User: The target is a proteinase inhibitor I42 chagasin domain-containing protein from the Asgard group.

Target sequence: MKPPTELIDVEWKTESEREFRVGDVFRLRFHRHGSVGEDAEVEVSDTEVISHEQTETKYLHPERMKPGWSGGDAERGYWTFKAKKPGTATITVRVLFRFEVESEHQVEITVVE

Starting nanobody, numbered sequentially: ELQLVESGGGLVQAGGSLTVSCAASGFTVNIDTSGWSRQAPGKERELVAAISSGGGTSYADTVKGRFTISRDNAKNTLYLQMNSLKPEDTAMYYCAAIAWITVGTRLRLKRYWGQGTQVTVSG

This is the structural model for those sequences.
Amino acid sequence: MKPPTELIDVEWKTESEREFRVGDVFRLRFHRHGSVGEDAEVEVSDTEVISHEQTETKYLHPERMKPGWSGGDAERGYWTFKAKKPGTATITVRVLFRFEVESEHQVEITVVE
Amino acid sequence: ELQLVESGGGLVQAGGSLTVSCAASGFTVNIDTSGWSRQAPGKERELVAAISSGGGTSYADTVKGRFTISRDNAKNTLYLQMNSLKPEDTAMYYCAAIAWITVGTRLRLKRYWGQGTQVTVSG
């Protein structure tokens, strides 16, 4: 028996709205490269509608983490959320470059029964 | 509010080792990422090392292979082991944490800083 492997991704750079049912789990992908000030920040307008469940990151180039290498700390991250109850909440993602906010993206999430 | 208190700084000879610690206290929040930055007089603050909630680490190129970041979640304490220290490592070392906070029903990430601990490496 193989485990379920499908995860629902919200493409927040191109999507401005999305609908889920109570109990649905979804995630937003982000990029982090801390040594050069690349990161992302997230805000949820209503935690009674949507809860943050997990943040995870993985290195894109783990082989470059060794001494004598440069630029090896680039990461792919995921924020996982759960739709808790009917309503509307906005997820805002701020993308940072060189430690400054370079863009802001909003996704309106509607949760139904 | 989350408070961060650094300790373990001091004077050390070039080539030596030193561990700095950062204790988190106050109201407990969900910490997303924590790490160390440093600032030498007349220089900009730079990231030294970071560790995420999932255990992933990152390091500045100038410290790779010499410094190790680690975290003891049971003690809410962040560590930086510094080996093969050089005079260029002399700086005020600041602990930082990025944590999830809730204001009313709104959730966001917020960055917290400690007051710093001085590390001086003499040649």

Expert: All structures and binding effects here are model predictions, and experiments might show something different.

User: What do the binder mutations Asp32→Tyr in CDR1 and Thr105→Tyr in CDR3 do?

Expert: Together they are expected to reduce affinity sharply. Asp32 forms a salt bridge with target Arg32 and a hydrogen bond with target Thr55, while Thr105 lies along the target's Asp46–Glu48 loop. Tyrosine cannot keep that salt bridge, but the variant has no reliable pose, so the cause is uncertain. The starting design remains the current lead.

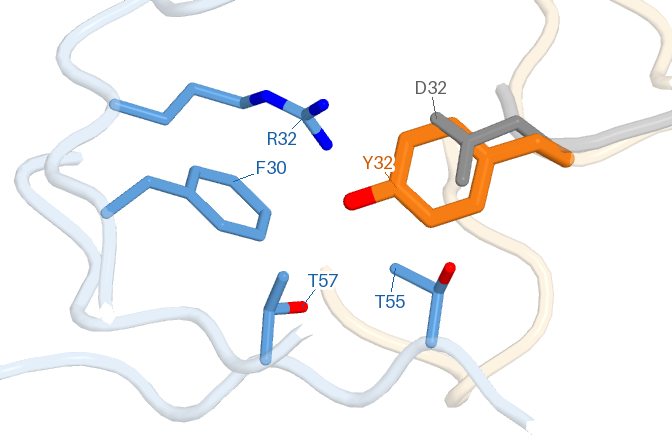
Asp32→Tyr is overlaid on the earlier pose near target Arg32 and Thr55, with the old side chain gray, the new one orange and target residues blue. Only one of the repeated predictions is pictured each time, with dashes for its possible hydrogen bonds; the text follows the consensus of the predictions, so the two can differ.

User: What about Gly56→Ile in CDR2 with Arg111→Thr in CDR3?

Expert: This step is predicted to boost binding, and both mutations enter the current lead. Ile56 rests against target Tyr59, which glycine only grazes. Arg111 has no stable partner, whereas Thr111 hydrogen-bonds to target Glu41 through both backbone and side chain. Binder Trp113 also meets target Phe99. Either mutation could account for the gain.

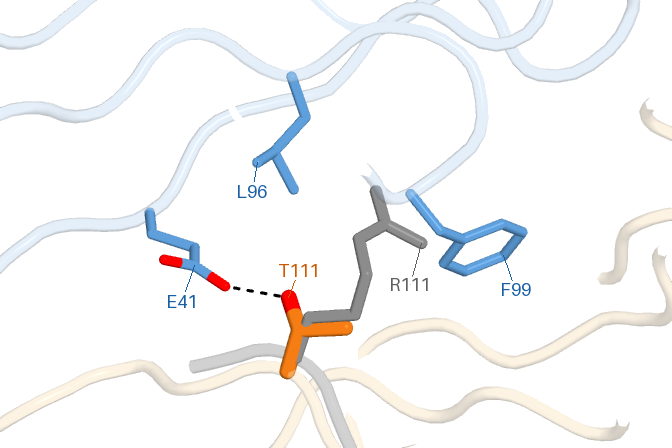
Arg111→Thr is shown near target Glu41, Leu96 and Phe99, with the old binder overlaid on the new pose.

User: And Ser34→Thr in CDR1 with Arg106→Gly in CDR3?

Expert: Binding is predicted to diminish greatly, so neither is kept. Ser34 makes no lasting target contact, but Arg106 forms a salt bridge with target Glu43. Glycine removes that charge and may loosen the loop, though there is no dependable pose to support this explanation.

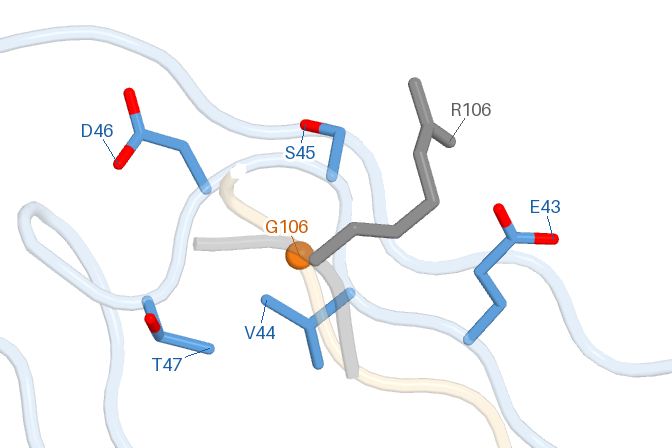
Arg106→Gly is shown beside target Glu43 through Thr47.

User: How do Thr105→Arg and Arg106→Tyr in CDR3 fare?

Expert: They are expected to enhance affinity, and both join the current lead. Arg105 keeps the backbone hydrogen bonds to target Thr47 and adds salt bridges to target Asp46 and Glu48, complementing this acidic loop. Tyr106 trades the salt bridge with target Glu43 for a hydrogen bond and lies against both that residue and target Ser45.

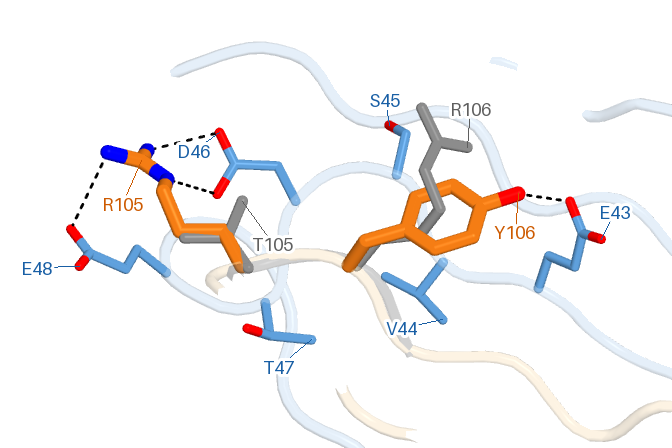
Thr105→Arg and Arg106→Tyr appear along target Glu43 through Glu48.

User: What does Ser58→Glu in CDR2 do?

Expert: It is predicted to diminish binding strongly and is dropped. Ser58 nestles against target Gly34 and Ser35. Glutamate still touches the latter but brings its negative charge close to target Asp73, which suggests repulsion. Binder Thr33 also loses its hydrogen bonds to target Arg32 and Asp39.

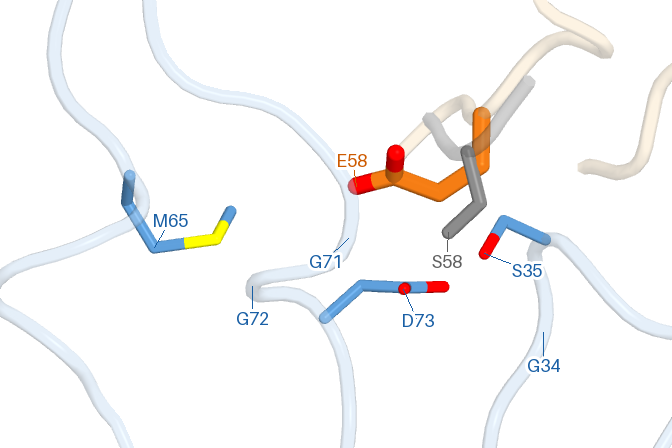
Ser58→Glu is shown with target Gly34, Ser35 and Asp73.

User: What happens with Trp100→Ser and Leu109→Ala in CDR3?

Expert: A large reduction in affinity is expected, so the current lead stands. Trp100 covers target Val42, His52 and Trp79, and Leu109 presses on the same valine and tryptophan. Ser100 has no stable contact, while Ala109 keeps only the backbone hydrogen bond to target Val42. The small side chains probably leave this largely hydrophobic patch uncovered, although their effects cannot be separated.

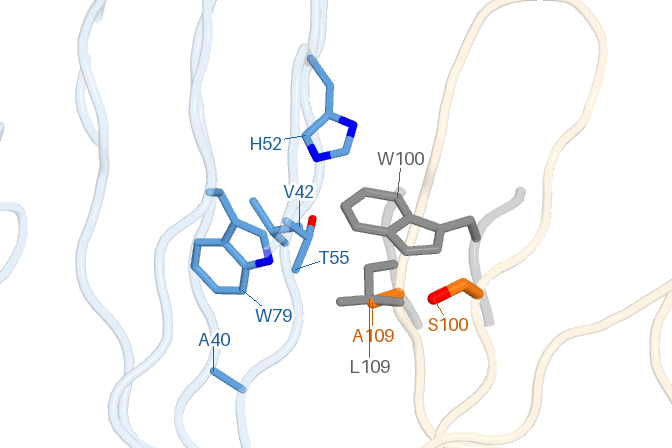
Trp100→Ser and Leu109→Ala appear near target Val42, His52 and Trp79.

User: And Arg108→Lys with Leu109→Met, in the same loop?

Expert: This pair is predicted to diminish binding and is set aside. Lys108 still touches target Glu43, and Met109 retains leucine's contacts with target Val42 and Trp79, so the local contacts do not explain the result. Farther away, binder Leu47 loses touch with target Ser35 and Val36, which may contribute.

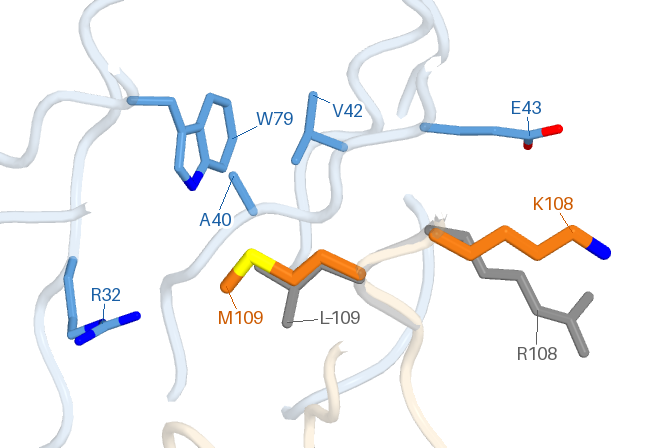
Arg108→Lys and Leu109→Met are shown with target Val42, Glu43 and Trp79.

User: What is the effect of Thr33→Glu in CDR1?

Expert: It is expected to reduce affinity, so threonine stays. Thr33 hydrogen-bonds to target Arg32 and Asp39 and leans on target Phe99. Glutamate gives up these contacts and sits near the aspartate, where the two negative charges likely repel.

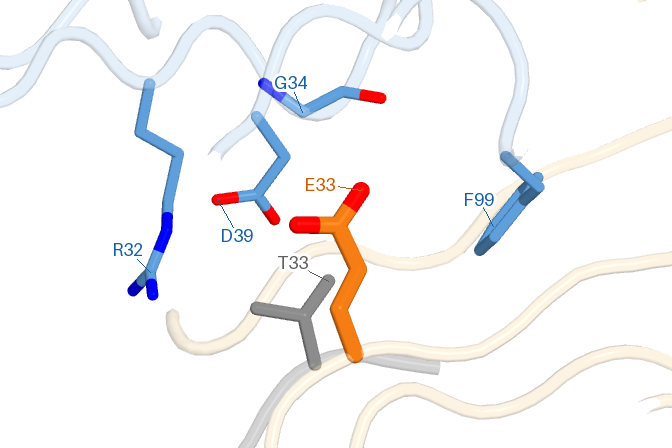
Thr33→Glu appears among target Arg32, Asp39 and Phe99.

User: How about Gly35→Thr in CDR1 with Gly104→Ala in CDR3?

Expert: The step is predicted to diminish binding, and both glycines remain. Thr35 loses glycine's faint contact with target Phe99, while position 104 only brushes target Thr47 either way. The pose shifts, separating binder Thr33 from target Asp39 and binder Leu47 from target Val36 and Phe99. Added bulk or reduced flexibility at either site might be responsible.

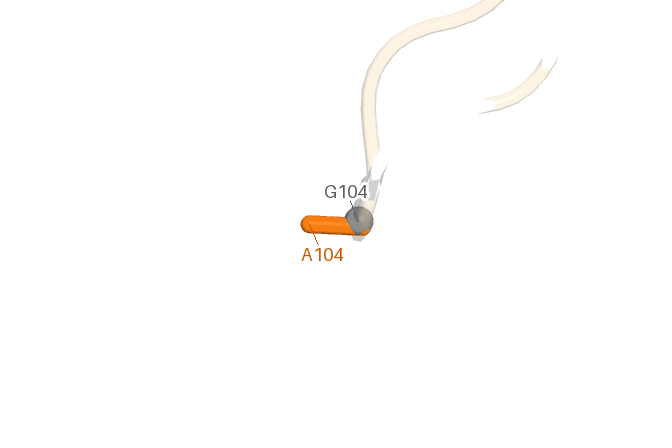
Gly104→Ala is shown with no target residue close enough to draw.

User: What about Ser58→Asp in CDR2 and Leu107→Ser in CDR3?

Expert: They are expected to reduce affinity substantially and are not kept. Asp58 loses serine's contacts with target Gly34 and Ser35. Ser107 preserves the backbone hydrogen bond to target Val44 but lacks leucine's packing against target Val44 and His52. Lost packing at either position could explain the drop.

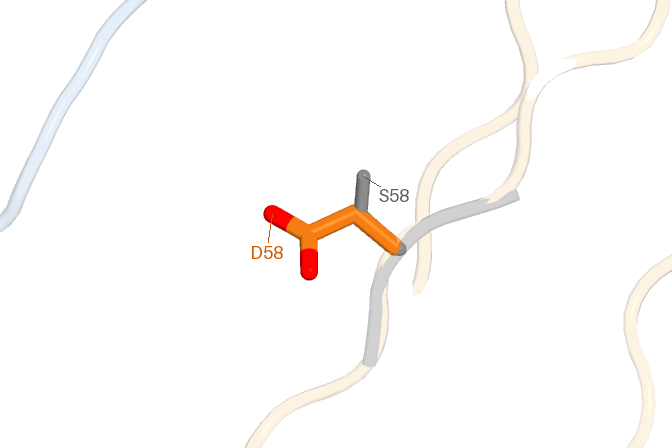
Ser58→Asp is shown with the old binder overlaid on the new pose and no target residue near enough to draw.

User: And Trp100→Leu with Arg108→Phe in CDR3?

Expert: Greatly diminished binding is predicted, leaving the current lead in place. The pair removes the broad ring over target Val42, His52 and Trp79, along with the positive charge beside target Glu43. Either loss may matter, but the variant cannot be placed on the target with confidence.

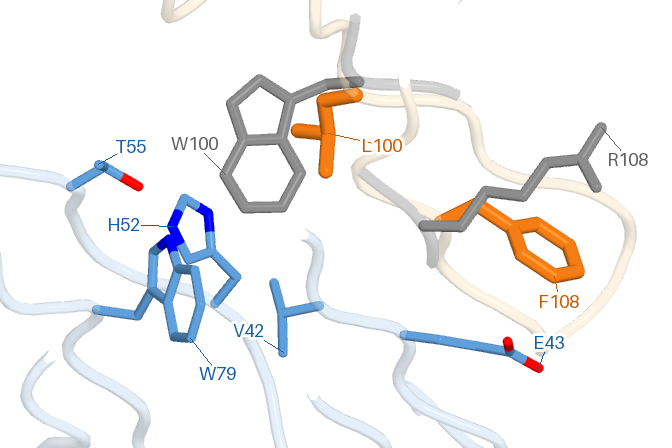
Trp100→Leu and Arg108→Phe appear with target Val42, Glu43, His52 and Trp79.

User: What follows from Leu109→Ile and Lys110→Ser in CDR3?

Expert: This step is expected to reduce affinity markedly, so it is discarded. Ile109 keeps its contacts with target Val42 but touches target His52 instead of Trp79, and binder Trp100 comes away from that valine. Ser110 hydrogen-bonds to target Glu41, which lysine hardly reaches. Isoleucine branches closer to the backbone than leucine, perhaps disturbing the packing more than the new bond can offset.

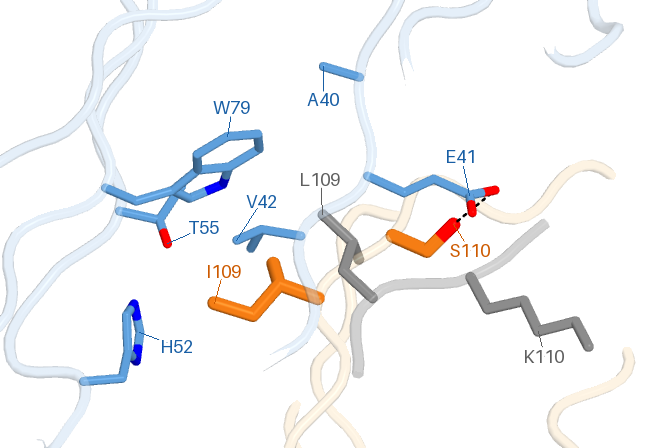
Leu109→Ile and Lys110→Ser are shown near target Glu41, Val42, His52 and Trp79.

User: How do Ile98→Arg and Leu109→Ser in CDR3 compare?

Expert: They are predicted to diminish binding severely, and neither is carried forward. Ile98 sits against target Asp39 and Phe99. Arginine gains a salt bridge to the aspartate, but leaves the phenylalanine and approaches the target's positive Arg32. Ser109 hydrogen-bonds to the target backbone but no longer packs against target Val42 and Trp79. Repulsion and lost hydrophobic contact plausibly outweigh the new polar bonds.

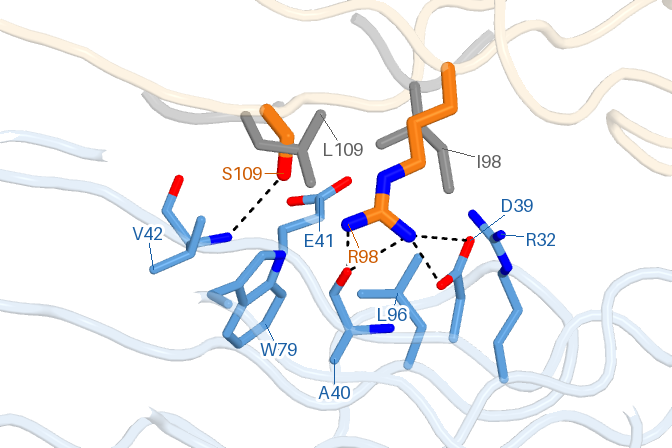
Ile98→Arg and Leu109→Ser appear with target Arg32, Asp39, Val42 and Trp79.

User: What does Ser58→Leu in CDR2 do?

Expert: It is expected to enhance affinity and becomes part of the current lead. Packing moves from target Gly34 and Ser35 to target Ser35 and Val36. Elsewhere, the binder's framework Arg45 gains a salt bridge with target Glu100 and binder Ala50 meets target Phe99, though binder Thr33 loses its bond to target Arg32. A nonpolar side chain seems to suit this spot better than serine or the acidic ones.

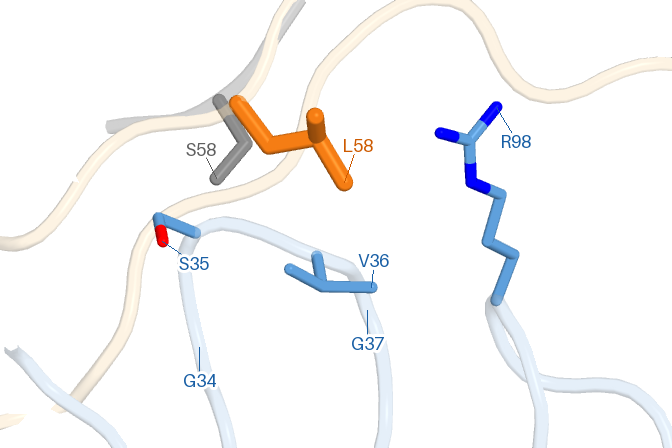
Ser58→Leu is shown near target Gly34, Ser35 and Val36, with the old binder overlaid on the new pose.

User: And Asn30→Ser in CDR1?

Expert: Predicted binding is essentially unchanged, and the current lead keeps asparagine. Neither side chain has a steady partner on the target, which fits the neutral result.

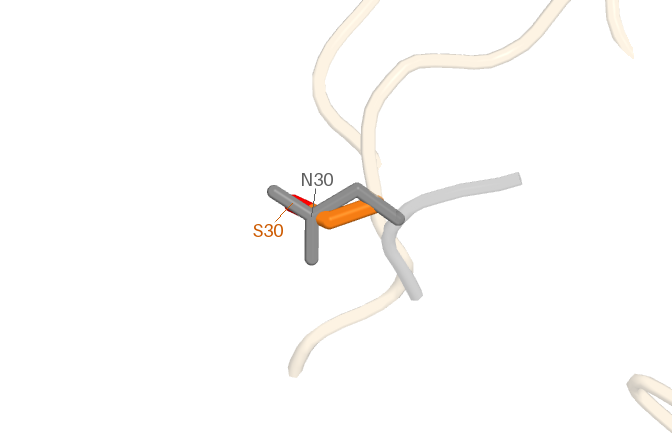
Asn30→Ser appears with no target residue within drawing range.

User: What about Arg105→Gly in CDR3?

Expert: This mutation is predicted to diminish binding, so arginine stays. Glycine retains the backbone hydrogen bonds to target Thr47 but loses the packing and salt bridges with target Asp46 and Glu48. Since it is the only mutation, the result suggests that the arginine side chain itself contributes.

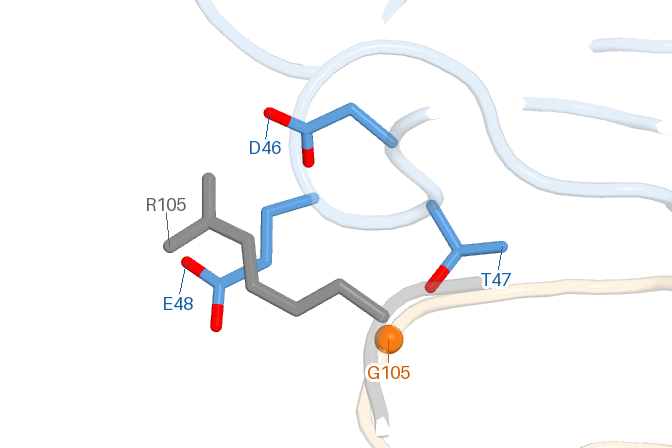
Arg105→Gly is shown beside target Asp46, Thr47 and Glu48.

User: Which design comes out best, and what does this target want from a binder?

Expert: The best carries Gly56→Ile, Ser58→Leu, Thr105→Arg, Arg106→Tyr and Arg111→Thr, which together are expected to enhance affinity greatly over the start. Its interface is predicted with confidence.

Final sequence: ELQLVESGGGLVQAGGSLTVSCAASGFTVNIDTSGWSRQAPGKERELVAAISSGGITLYADTVKGRFTISRDNAKNTLYLQMNSLKPEDTAMYYCAAIAWITVGRYLRLKTYWGQGTQVTVSG

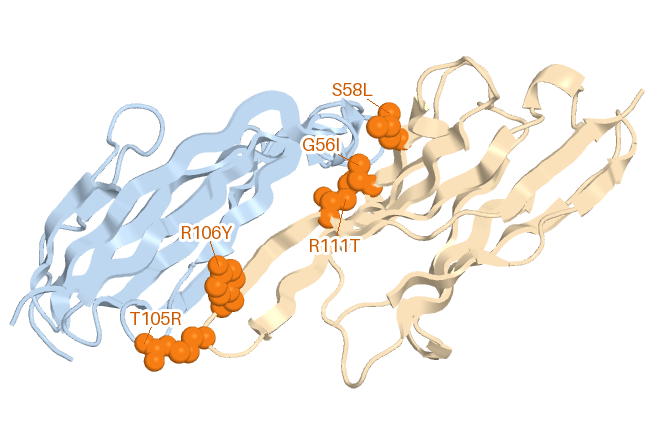
The whole complex shows the target in pale blue and the binder in pale orange, with side chains that differ from the start as orange spheres.

The predictions favor a CDR3 whose backbone at 105, 107 and 109 pairs with target Thr47, Val44 and Val42. Large hydrophobic side chains, here binder Trp100, Leu107 and Leu109, cover the patch around target Val42, His52 and Trp79. Along the acidic residues nearby, they favor a positive side chain at binder 105 facing target Asp46 and Glu48, binder Tyr106 and Arg108 beside target Glu43, and a small hydrogen-bonding residue at binder 111 for target Glu41.

Elsewhere, they favor nonpolar side chains at binder 56 and 58 against target Gly34 through Val36, and binder Leu47, Ile98 and Trp113 around target Phe99. Binder Asp32 pairs with target Arg32, and neutral Thr33 suits target Asp39.

The predictions argue against acids at binder 33 or 58 and glycine at 105. They also disfavor shrinking Trp100 or Leu107, a positive charge at 98, and replacing Leu109 even conservatively, although these last cautions rest on paired mutations.